Student: What surface does this minibinder cover on its target, a cytoplasmic protein from Oceanospirillaceae?

Target: MQIDDAPDEGVIAIPYERLDKATLDAIAEDFVTREGTDYGDVEYSLQDKIAQVIEQLRRGEATLLYDPVQQTCHIQLTATLRQFGWQP

Starting binder: PNREIIISLLRFLIRKAGGDKLEEIKELVMEIAKELFGGDDDDEVIEEIKEELEEEIEEVKKEQ

The predicted pose of the binder on its target:
Amino acid sequence: MQIDDAPDEGVIAIPYERLDKATLDAIAEDFVTREGTDYGDVEYSLQDKIAQVIEQLRRGEATLLYDPVQQTCHIQLTATLRQFGWQP
Amino acid sequence: PNREIIISLLRFLIRKAGGDKLEEIKELVMEIAKELFGGDDDDEVIEEIKEELEEEIEEVKKEQ
Repeated sequence: MQIDDAPDEGVIAIPYERLDKATLDAIAEDFVTREGTDYGDVEYSLQDKIAQVIEQLRRGEATLLYDPVQQTCHIQLTATLRQFGWQP
Repeated sequence: PNREIIISLLRFLIRKAGGDKLEEIKELVMEIAKELFGGDDDDEVIEEIKEELEEEIEEVKKEQ
């Protein structure tokens, strides 16, 4: 079962649509590799995982957040953020 | 959010985008800062943030 990490105070929502594609791809790649979800390496390439994350952002299913304490980005399901009362 | 958070966001985006996008990143970070700090009369805070972003960009250029 995943550890429930409610968003910390001070995180900033980044409007992903304002980033150029290369920058957004780099952020998504860093997130995918940092989270260590490689159990699907038989079925999905790194580029496929990146594309899936970006599509979730485009569909409004996920939100891009910057965490200044860790100095990195997280991509969180938008419904999970609302469940914890986070507001952009 | 405080001004240090905005500076750290600038550094992060510069690292991800590379040094040839500094002005685009500065403009985006300023827009985020205006949404976070901008009220009717917060021009002085926004100007201070702008000066800090410009100083940080100069430091990044020295490291390149």

Tutor: Two binder helices lie across a largely hydrophobic patch, including the target's Ile12, Ile14, Ile27 and Tyr66, bordered by its charged Arg18, Asp20 and Asp30. All structures and effects here are computed, with nothing measured in a lab.

Student: With the starting binder as the reference, is F12M/E31Q expected to enhance or reduce affinity?

Tutor: Binder Phe12 rests against target Ile27, Tyr66, Thr72 and Cys73, and Glu31 forms a salt bridge with target Arg18. Affinity is expected to fall sharply. No reliable bound arrangement emerges, and either loss could be responsible.

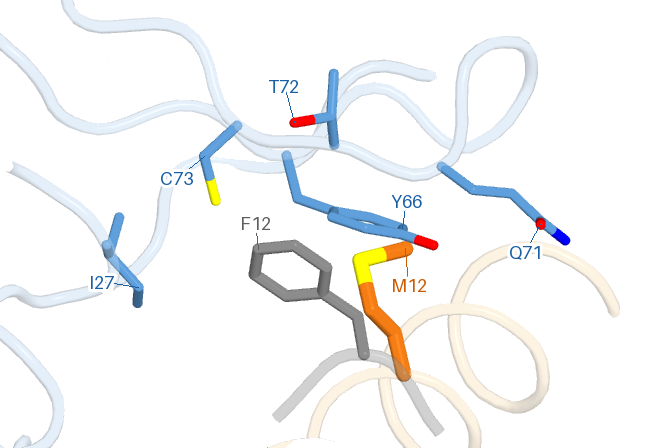
F12M is overlaid on the earlier pose near target Ile27 and Tyr66, with the old side chain gray, the new orange and target residues blue. Here and below, any dashes link polar atoms that lie close in one sampled model; the text follows the consensus of the predictions, so the two can differ.

Student: How would binding shift with F12D/A17T?

Tutor: Besides Phe12, this replaces Ala17, which touches target Thr23. Binding would likely weaken greatly. Thr17 keeps that contact, while Asp12 hydrogen-bonds to the target's Cys73 backbone but leaves its Ile27. Putting charge in this greasy spot is probably costly.

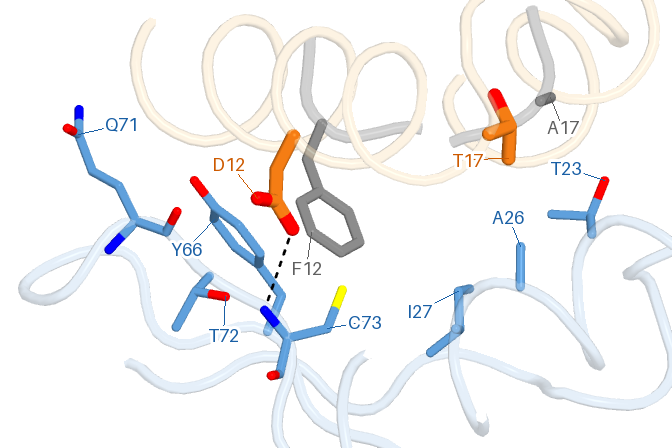
F12D/A17T is shown with target Thr23, Ile27 and Cys73.

Student: Is S8R/E31R stronger or weaker than the reference?

Tutor: Ser8 hydrogen-bonds to target Tyr66, and Glu31 pairs with target Arg18. The prediction is far weaker, with no dependable placement. Arginine may be too bulky at position 8, or repel that target arginine from position 31.

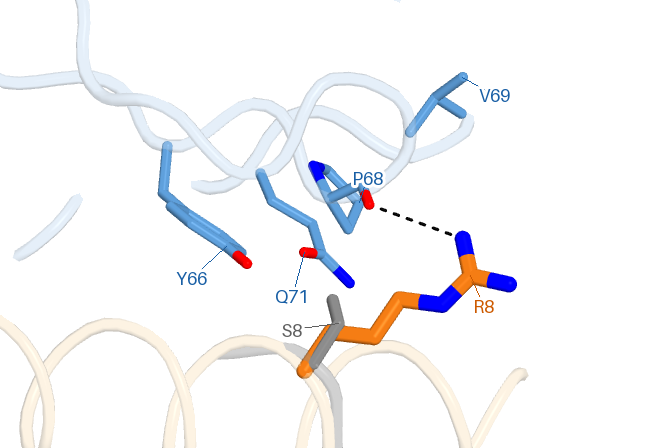
S8R is shown beside target Tyr66 and Pro68.

Student: Would ordering L9F/F12I give me a better binder?

Tutor: Leu9 lies against target Ile14 and Tyr66, sharing the tyrosine with binder Phe12. No, a much worse one is predicted. The complex is uncertain although both replacements are hydrophobic, suggesting that shape matters too.

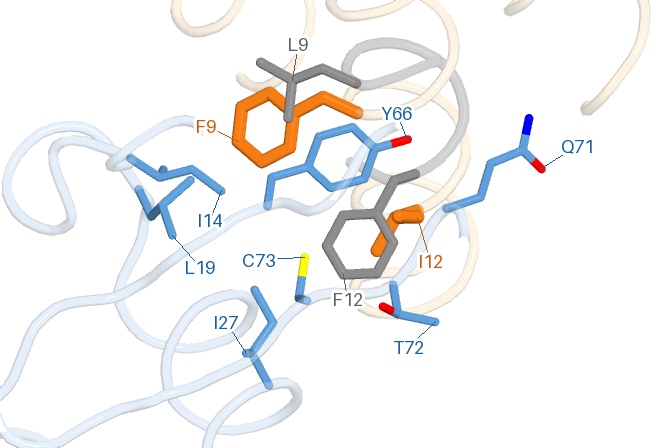
L9F/F12I appears among target Ile14, Ile27 and Tyr66.

Student: Does F12L/L28W improve binding?

Tutor: Phe12 covers the patch around target Ile27, and Leu28 leans on target Arg18 and Leu19. No, predicted binding is much worse, without a trustworthy pose. Losing the ring or crowding in tryptophan could each explain it.

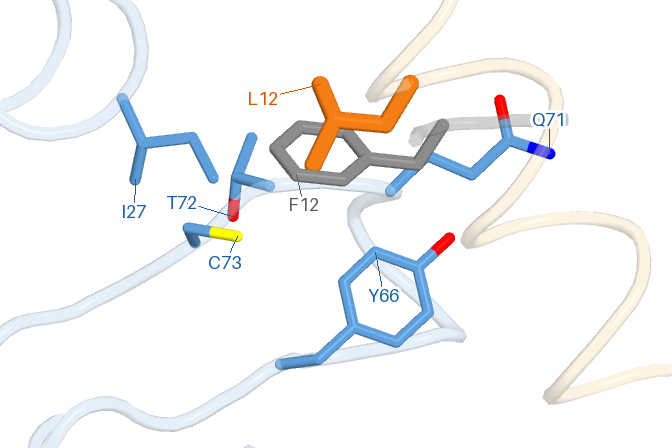
F12L is shown near target Ile27, Tyr66 and Cys73.

Student: Should F12L/K16R raise or lower affinity?

Tutor: Lys16, like Phe12, touches target Ile27, and it also forms a salt bridge with target Asp30. Expected affinity drops steeply, and the binder finds no clear position. Arginine preserves the charge, which casts suspicion on Leu12, though neither replacement is isolated.

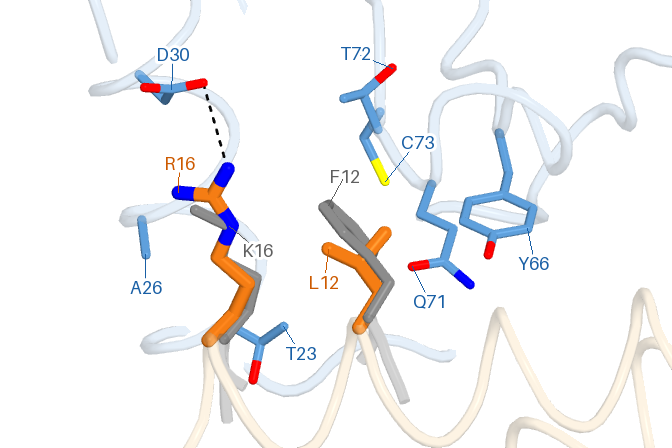
F12L/K16R appears with target Asp30 and Tyr66.

Student: How would binding respond to L28Q?

Tutor: Leu28 sits by target Arg18 and Leu19, at the patch's polar edge. Binding would probably not shift. Gln28 keeps those contacts and hydrogen-bonds to target Asp20, but binder Lys21 and Glu31 lose their salt bridges, perhaps cancelling the gain. Leucine stays.

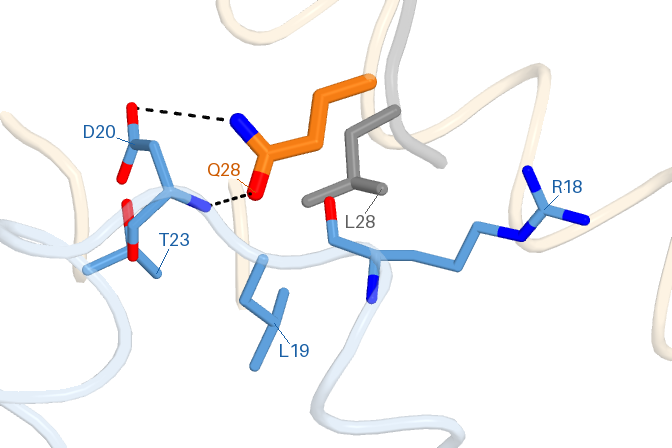
L28Q is shown near target Arg18 and Asp20, with the old binder laid onto the new pose.

Student: Is the K21E/I32Q variant a stronger or weaker binder?

Tutor: Lys21, in a binder loop, pairs with target Asp20, while Ile32 touches target Pro15. Neither: it is predicted to be on par, so the reference stands. Glu21 hydrogen-bonds to target Thr23 and the Asp20 backbone, possibly offsetting repulsion between the acids. Gln32 moves to target Ile12.

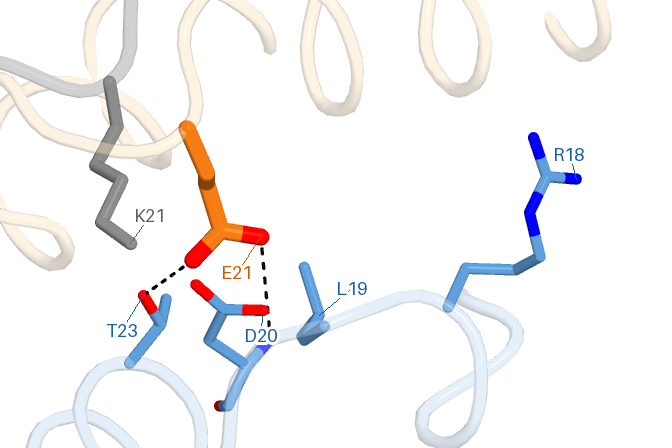
K21E is shown beside target Asp20 and Thr23.

Student: Would I get a better binder by ordering F12T/K16F?

Tutor: Both old residues meet target Ile27, with Phe12 also on target Tyr66 and Lys16 bridging to target Asp30. Yes, a better binder is predicted, and it becomes the reference. Thr12 hydrogen-bonds to target Tyr66, while Phe16 covers target Ala26, Ile27 and Asp30. A ring one helical turn along may free position 12 to be small and polar, but the credit belongs to the pair.

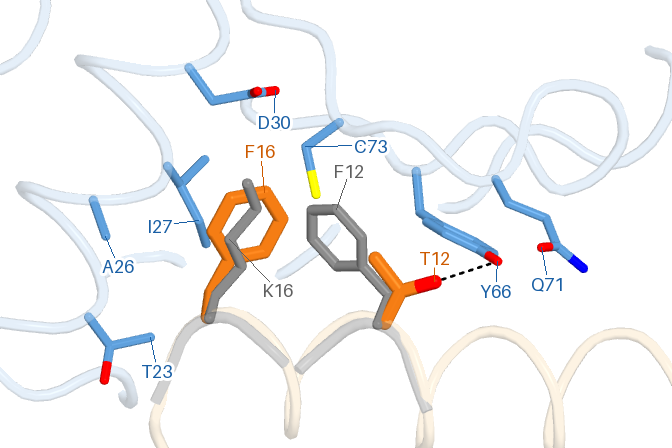
F12T/K16F appears with target Ala26, Ile27, Asp30 and Tyr66.

Student: Does I5P/I7V improve on that?

Tutor: Ile5 touches target Ile12 and Pro68, whereas Ile7 has no lasting target contact. Yes, modelled binding improves, and both replacements carry forward. Pro5 retains only target Pro68, and Val7 stays off the interface. Proline is often tolerated near a helix's start, but the contacts don't explain the gain.

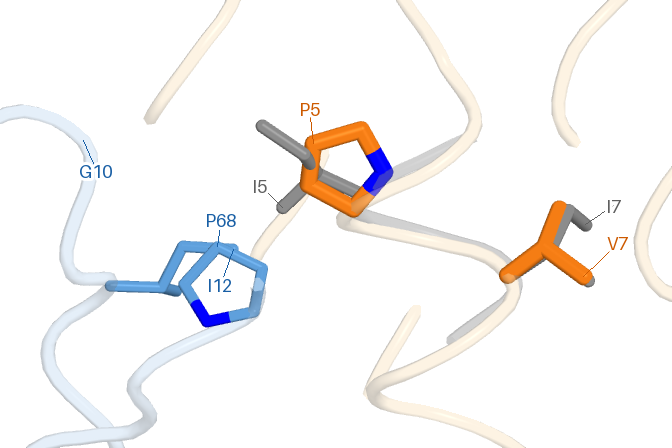
I5P/I7V is shown with target Ile12 and Pro68.

Student: Is A17S/L28K expected to be affinity-enhancing or affinity-reducing?

Tutor: Ala17 meets target Thr23, and Leu28 now spans target Pro15, Arg18 and Leu19. It is expected to be strongly reducing, with no convincing complex. Lysine may be repelled by that arginine, and serine may suit the helix less than alanine.

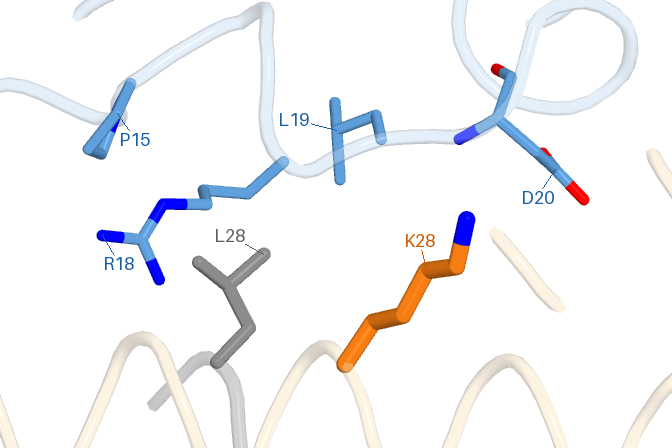
L28K appears near target Pro15, Arg18 and Leu19.

Student: What would happen to binding with P5E/L9V?

Tutor: Pro5 rests on target Pro68, and Leu9 reaches target Ile14 and Tyr66. Binding would likely weaken. Glu5 keeps the proline contact, but Val9 loses target Ile14, so the shorter side chain is a plausible cause.

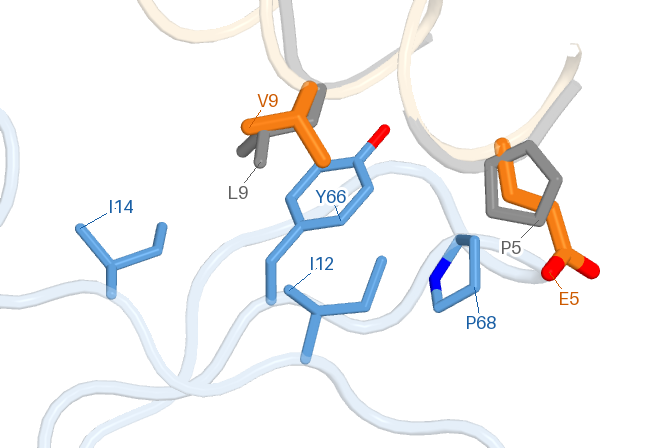
P5E/L9V is shown with target Ile14, Tyr66 and Pro68.

Student: Is P5D stronger or weaker than the reference?

Tutor: Pro5's partner is still target Pro68. The variant is predicted to be stronger and becomes the reference. Asp5 keeps that partner, and binder Pro1 gains target Ile12, as it also does with P5E/L9V. Aspartate may favor the helix's amino end, though the contacts alone don't settle the reason.

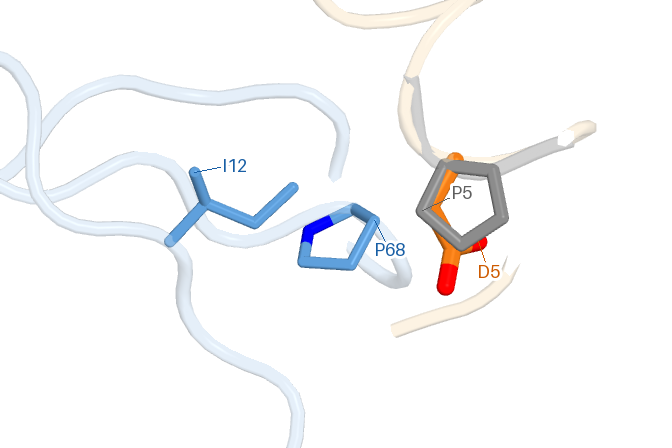
P5D appears beside target Ile12 and Pro68.

Student: Would ordering F16L/A17L get me a better binder than I have now?

Tutor: Phe16 lies over target Ala26, Ile27 and Asp30, with Ala17 against target Thr23. No, expect a far worse one. Leu16 keeps only target Asp30, and although Leu17 holds its contact, binder Leu9 and Leu28 lose some packing. The missing ring, extra bulk at 17, or both may unsettle the fit.

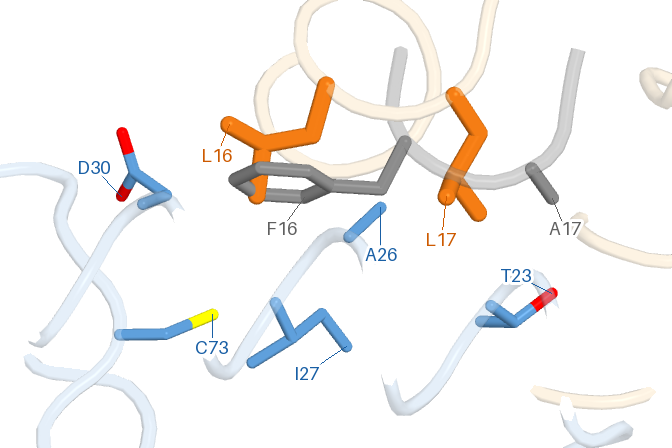
F16L/A17L is shown against target Thr23, Ile27 and Asp30.

Student: Does L9K/E31R help binding?

Tutor: Leu9 nestles against target Ile14 and Tyr66, while Glu31 now only grazes target Arg18. No, computed binding is much worse, and the placement is unresolved. Burying lysine is probably costly, and the facing arginines may repel.

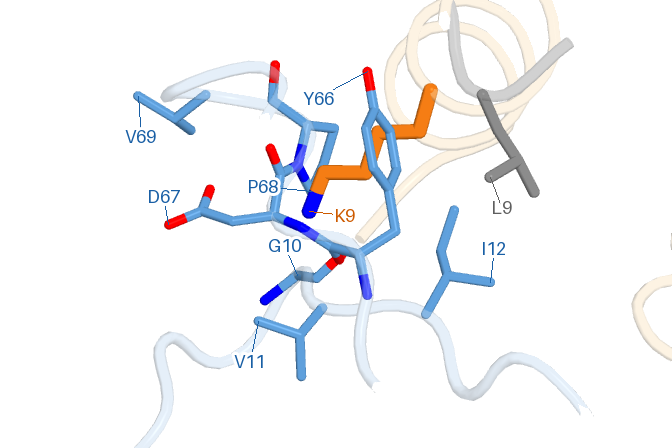
L9K is overlaid on the earlier pose near target Ile12 and Tyr66.

Student: Is E31D expected to enhance or reduce affinity?

Tutor: Glu31 has just that faint contact with target Arg18. It is expected to do neither, so glutamate stays. Asp31 does form a salt bridge with the arginine, suggesting that this peripheral pairing adds little.

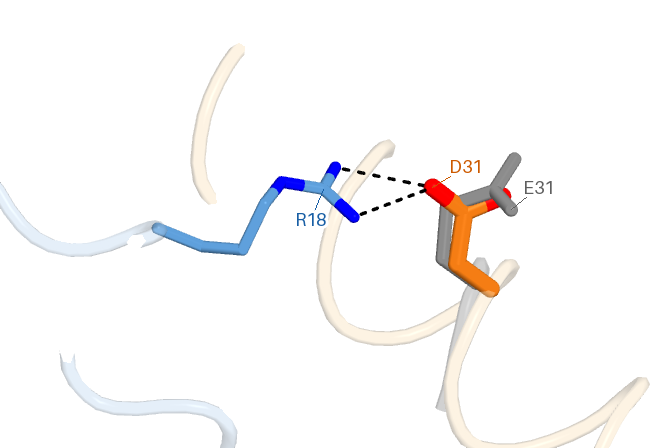
E31D is shown with target Arg18.

Student: Which design comes out best overall?

Tutor: The one carrying I5D/I7V/F12T/K16F, predicted to bind far better than the start, with a confidently modelled interface.

Final binder: PNREDIVSLLRTLIRFAGGDKLEEIKELVMEIAKELFGGDDDDEVIEEIKEELEEEIEEVKKEQ

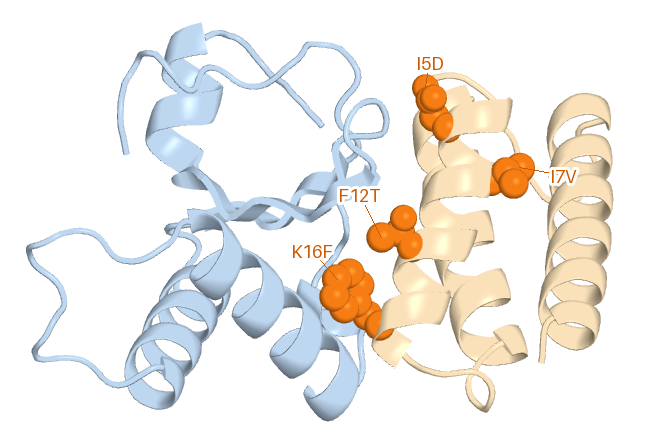
The final complex shows the target in pale blue, the binder in pale orange and side chains changed from the start as orange spheres.

Student: So what does this target want from a binder?

Tutor: On the binder's first helix, the predictions favor small hydrogen-bonding Ser8 and Thr12 against target Tyr66, with Thr12 accompanied by an aromatic Phe16 over target Ala26 and Ile27. They also favor Leu9, long enough to reach target Ile14, a small Ala17 by target Thr23, and Asp5 beside target Pro68.

On the second helix, Leu28, Ile32 and Leu36 cover the target loop from Ile12 to Leu19, and this side accepts some polar replacements, including glutamine at 28. The predictions discourage replacing Phe12 without supplying a ring at 16, shortening or charging position 9, enlarging 8 or 17, and placing positive charge near target Arg18. Those warnings all come from paired replacements, so each remains an inference.